Engineer: The target is the pyrroloquinoline quinone biosynthesis peptide chaperone PqqD, from Pseudomonadota.

Target sequence: MRRGEVGASKTLSRADRPRLPAYVRLQRDETRESWVLQGPERVLLLDETSKEILDLCNGERSVAAIVTMLCEAYDAPVAVIEQDVLAVLRLLADKRLLDWRASDETA

Starting binder: SPEIYREIRKIMRELGLSLIRDGDEPIVIGPADPKIEEVLKGIDSVRKEGDVIRIVDLPEEELLKILRKILEAR

Analyst: Every structure and outcome here is computed, and none is confirmed by experiment.

Engineer: What does Ile20Leu do in the binder's first strand?

Analyst: Predicted binding is weaker. Ile20 rests against the target's Leu44, Leu46 and Leu91, and with leucine the binder has no reliable placement. The side chains are equal in size, so shape probably matters: isoleucine branches nearer the backbone and also suits strands better.

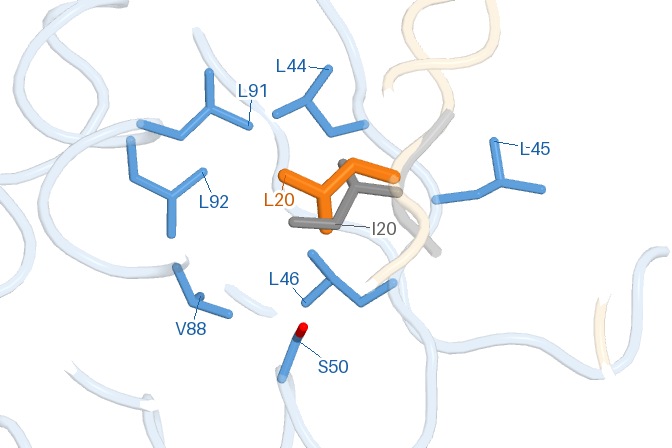
Ile20Leu near target Leu44, Leu46 and Leu91, with the old side chain gray, the new one orange and target residues blue. Each close-up shows one of several predicted models, with close polar atoms joined by dashes; the text counts only contacts that most of the models share.

Engineer: And Ile29Met, in the second strand?

Analyst: The prediction is essentially unchanged, so the parent, our best design so far, stays. Methionine keeps isoleucine's contacts with target Val88 and Leu91 and also reaches Ala87. A flexible hydrophobic chain seems to fit against this helix without adding any benefit.

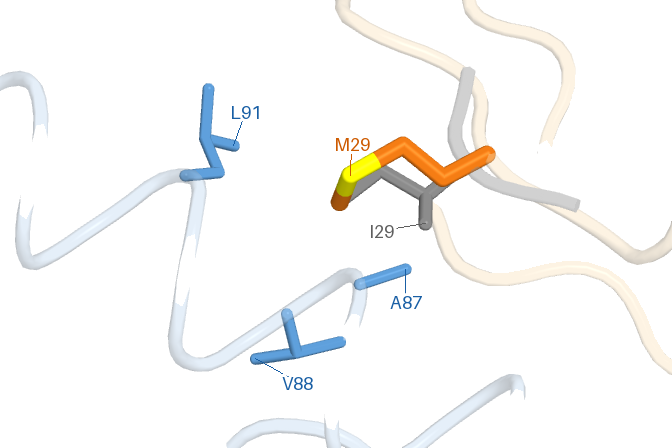
Ile29Met beside target Ala87, Val88 and Leu91.

Engineer: How does Asp22Glu fare in the first strand?

Analyst: It comes out behind in the prediction. Asp22 forms salt bridges with target Arg42 and Lys95 and lies against Leu44. Glutamate keeps the charge, yet the binding arrangement becomes uncertain, suggesting that the extra carbon puts the carboxylate out of position.

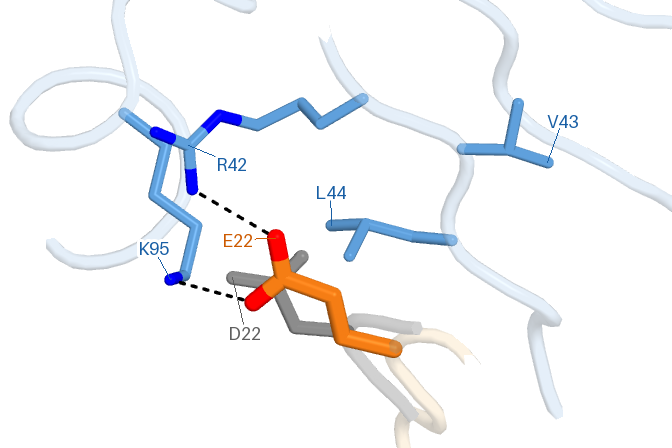
Asp22Glu with target Arg42, Leu44 and Lys95.

Engineer: What about Asp51His, in a binder loop?

Analyst: The predicted effect is neutral, and Asp51 stays. Both side chains lean on target Gln83, so that contact apparently does not need a negative charge.

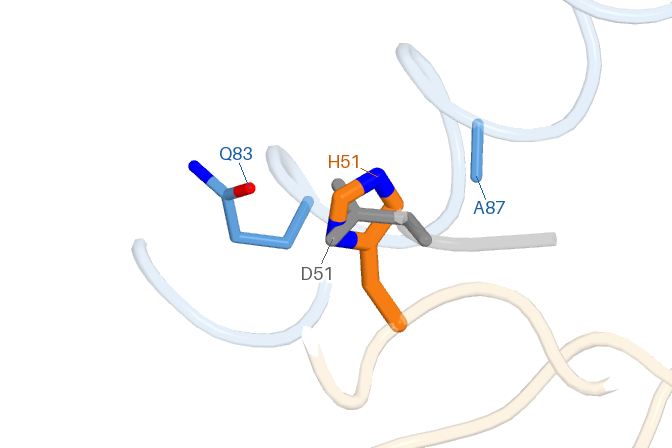
Asp51His near target Gln83 and Ala87.

Engineer: What happens with Ile27Met in the second strand?

Analyst: The predicted effect is negative. Ile27 sits against target Leu91, while the methionine variant cannot be placed with confidence. Unlike position 29, this one may depend on a compact, branched side chain.

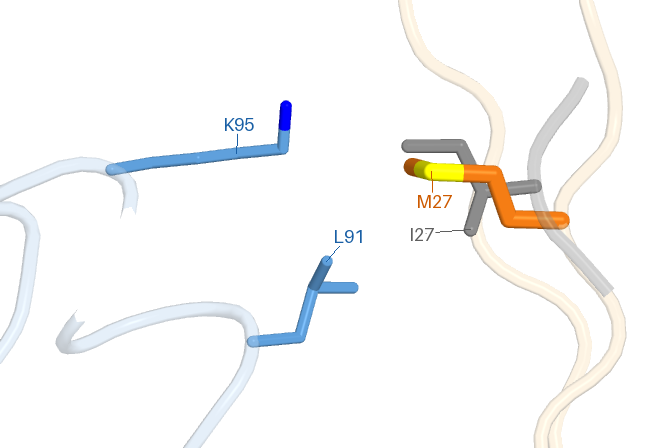
Ile27Met beside target Leu91 and Lys95.

Engineer: And Val52Trp, in the fourth strand?

Analyst: That mutation weakens predicted binding. Val52 only grazes target Ala87, and tryptophan leaves the docking in doubt. Its large ring may crowd the target helix or disturb the binder's own fold.

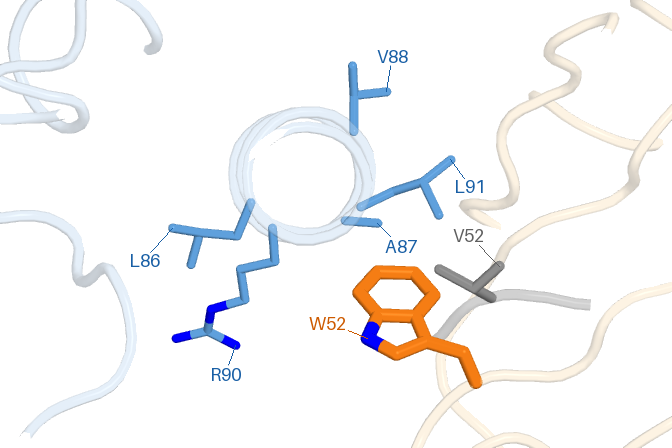
Val52Trp near target Ala87, Arg90 and Leu91.

Engineer: What does Ser18Thr do in the first strand?

Analyst: It comes out ahead in the prediction and joins the parent. Serine and threonine both make only light contact with target Asp47, Thr49, Ser50 and Val88, so the contacts do not explain the gain. Threonine's preference for strands might steady this segment.

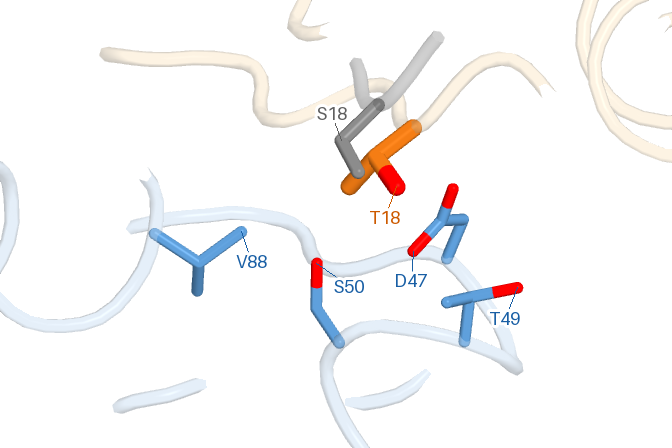
Ser18Thr among target Asp47, Thr49, Ser50 and Val88.

Engineer: With Thr18 in place, how does the loop mutation Gly23Arg fare?

Analyst: Predicted binding is weaker. Arginine, like glycine, merely brushes target Val43, and the parent's contact between binder Tyr5 and target Leu45 disappears. The loop may need glycine's backbone freedom to keep the surrounding structure aligned.

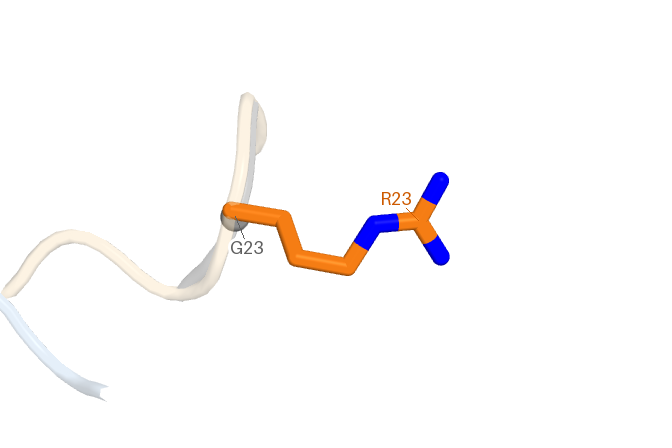
Gly23Arg, with no target residue close enough to be drawn.

Engineer: What about Arg6Ser in the first helix, together with Asp22Asn?

Analyst: The predicted effect is strongly negative. In the parent, Arg6 pairs with target Glu33, and Asp22 with target Arg42 and Lys95. Both replacements are uncharged, and no dependable complex emerges. Losing salt bridges is a plausible cause, but this step cannot separate the two mutations.

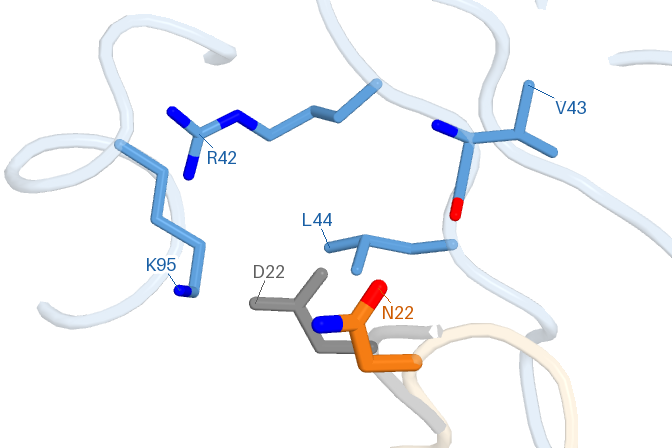
Asp22Asn with target Arg42, Leu44 and Lys95.

Engineer: And Arg21Leu with Asp22Gln, both in the first strand?

Analyst: The pair falls far behind in the prediction. Arg21 lies against target Leu45 and joins it by backbone hydrogen bonding, as paired strands do. The variant's position is unresolved. Leucine could in principle keep that backbone pairing, whereas glutamine cannot form Asp22's salt bridges. That makes position 22 a suspect, though neither mutation is isolated.

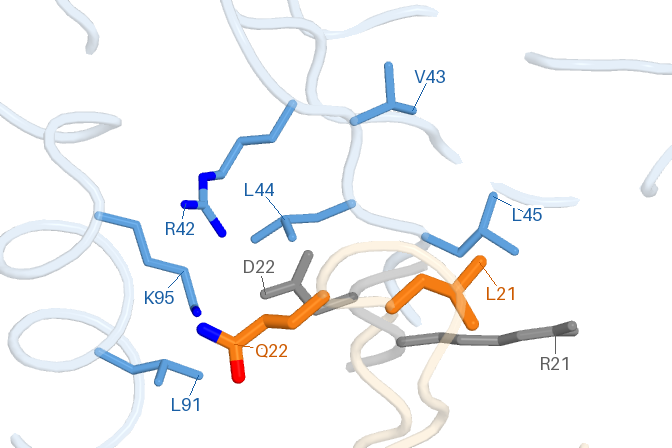
Arg21Leu and Asp22Gln laid onto the parent's pose, near target Arg42, Leu44, Leu45 and Lys95.

Engineer: How about Arg9Tyr in the first helix, with Gly30Tyr in a loop?

Analyst: Predicted binding is much weaker. Arg9 hydrogen bonds to the backbone of target Glu33, and Gly30 just skims target Asp84. With both tyrosines, the binder finds no convincing position. The loss of that bond, bulk in place of glycine, or both could be responsible.

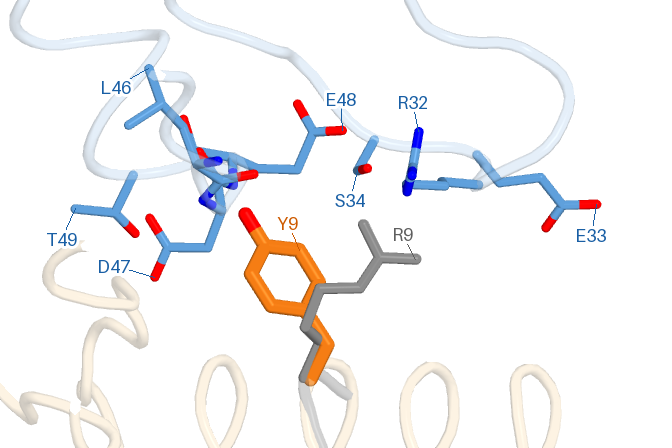
Arg9Tyr laid onto the parent's pose, near target Glu33, Ser34 and Asp47.

Engineer: What comes of Arg13Tyr in the same helix, plus Ala32Glu in a loop?

Analyst: Together they have a large negative predicted effect. Arg13 makes only slight contact with target Glu48, and Ala32 has no consistent partner, yet the modelled complex becomes unreliable. Both mutations make the binder more negative, which may suit the acidic patch around Glu48 poorly.

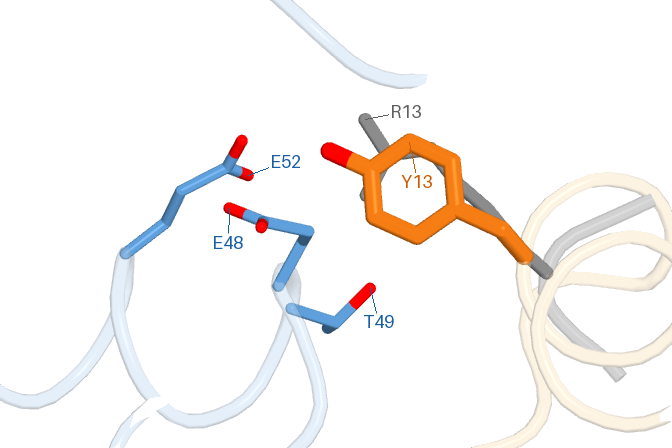
Arg13Tyr laid onto the parent's pose, near target Glu48, Thr49 and Glu52.

Engineer: Back in the second strand, what does Ile29Tyr do?

Analyst: It comes out far behind in the prediction. In this parent, Ile29 nestles against target Ala87 and Val88, and tyrosine leaves no trustworthy arrangement. A rigid ring with a polar tip probably cannot adapt to this surface as methionine does.

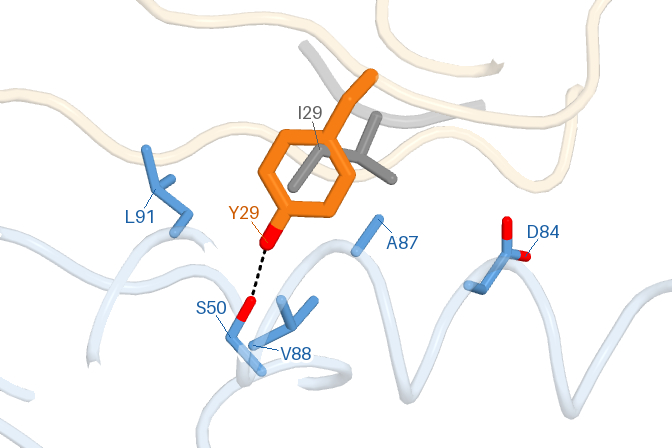
Ile29Tyr near target Asp84, Ala87, Val88 and Leu91.

Engineer: And Arg13Tyr on its own?

Analyst: Predicted binding is again much weaker, with the docking uncertain, so this mutation does the damage even without Ala32Glu. Arginine's faint contact with target Glu48 hardly explains so large a loss. Its charge may attract the acidic patch from a distance, or tyrosine may simply not fit.

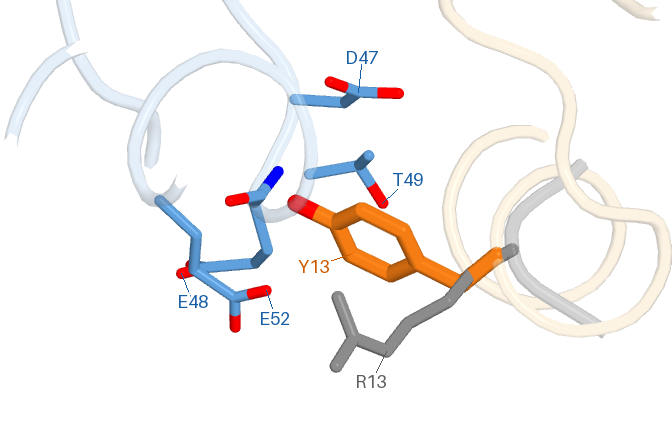
Arg13Tyr laid onto the parent's pose, near target Asp47, Glu48 and Glu52.

Engineer: What about Thr18Arg in the first strand?

Analyst: The predicted effect is negative. Where threonine touches lightly, arginine presses against target Asp47, Thr49, Asp84 and Val88, with a hydrogen bond to Thr49 and a salt bridge to Asp84. However, binder Tyr5 loses target Leu45, and binder Arg6 loses its salt bridge to target Glu33. The long side chain may shift the binder, so that local gains come at the first helix's expense.

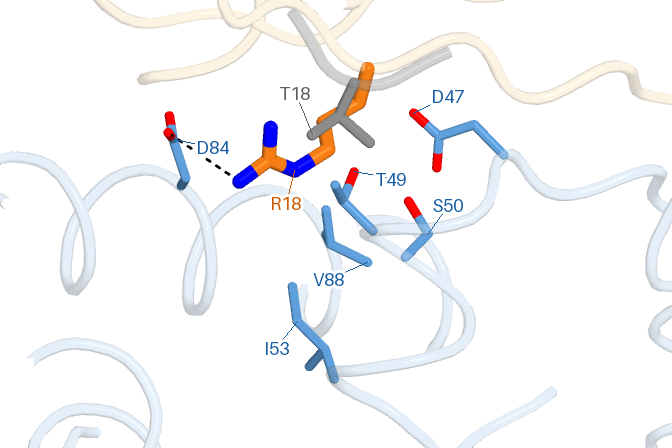
Thr18Arg among target Asp47, Thr49, Asp84 and Val88.

Engineer: How does Ile29Val fare?

Analyst: Predicted binding drops sharply, and the binder's placement is unclear. Valine keeps the branching but is one carbon shorter, perhaps too short to cover target Ala87 and Val88. Taken with methionine and tyrosine, this suggests the site wants enough nonpolar reach without aromatic bulk.

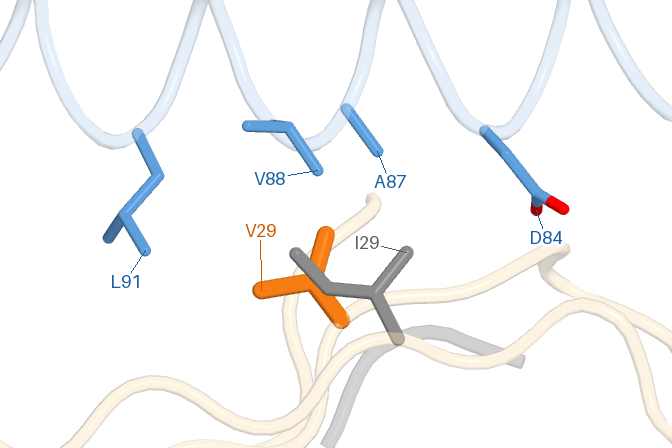
Ile29Val near target Ala87, Val88 and Leu91.

Engineer: And Arg6Leu together with Arg21Gln?

Analyst: The pair comes out far ahead in the prediction and is carried forward. Leu6 rests against target Glu33 in place of the salt bridge, while Gln21 keeps both the backbone pairing and the contact with target Leu45. Elsewhere, binder Arg9 gains contact with target Asp47, and binder Arg13 forms a salt bridge with target Glu48. The first helix may be settling more favorably, but neither mutation can be credited alone.

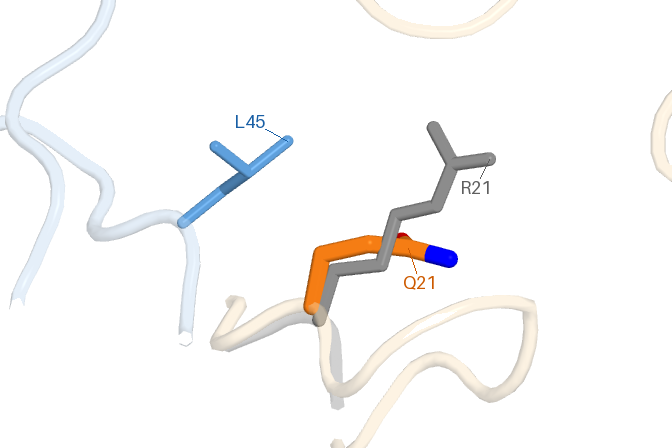
Arg21Gln beside target Leu45.

Engineer: Which design is best overall?

Analyst: The one carrying Arg6Leu, Ser18Thr and Arg21Gln. Its predicted binding is far stronger than the starting binder's, and its interface is modelled with confidence.

Final binder: SPEIYLEIRKIMRELGLTLIQDGDEPIVIGPADPKIEEVLKGIDSVRKEGDVIRIVDLPEEELLKILRKILEAR

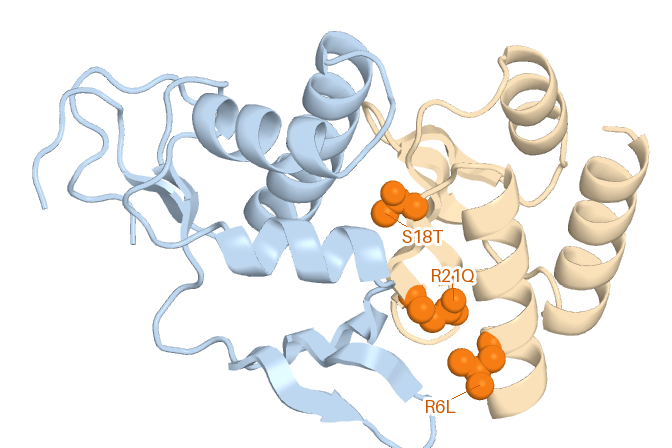
The whole final complex, with the target pale blue, the binder pale orange and side chains that differ from the start as orange spheres.

Engineer: So what does this target want from a binder?

Analyst: The predictions favor a strand that pairs with the target's backbone, binder Leu19 with Asp47 and binder Gln21 with Leu45. Medium-sized aliphatic side chains cover the hydrophobic surface alongside: Ile20 on target Leu44 and Leu46, Ile27 on Leu91, and Ile29 on Val88, where methionine is also tolerated. Binder Pro31 adds contact with target Val80 and Asp84.

They also favor matching charges, with a short acidic Asp22 for target Arg42 and Lys95, and Arg9 and Arg13 facing the target's Glu33, Asp47 and Glu48. Threonine is preferred at binder position 18, glycine over arginine at 23, and Leu6 with Gln21 as a pair, with Tyr5 resting on target Leu45.

The predictions argue against aromatic rings at binder positions 13, 29 and 52, valine at 29, and seemingly conservative swaps at 20, 22 and 27. They also disfavor a long side chain at 18, whose new contacts come with losses elsewhere on the interface.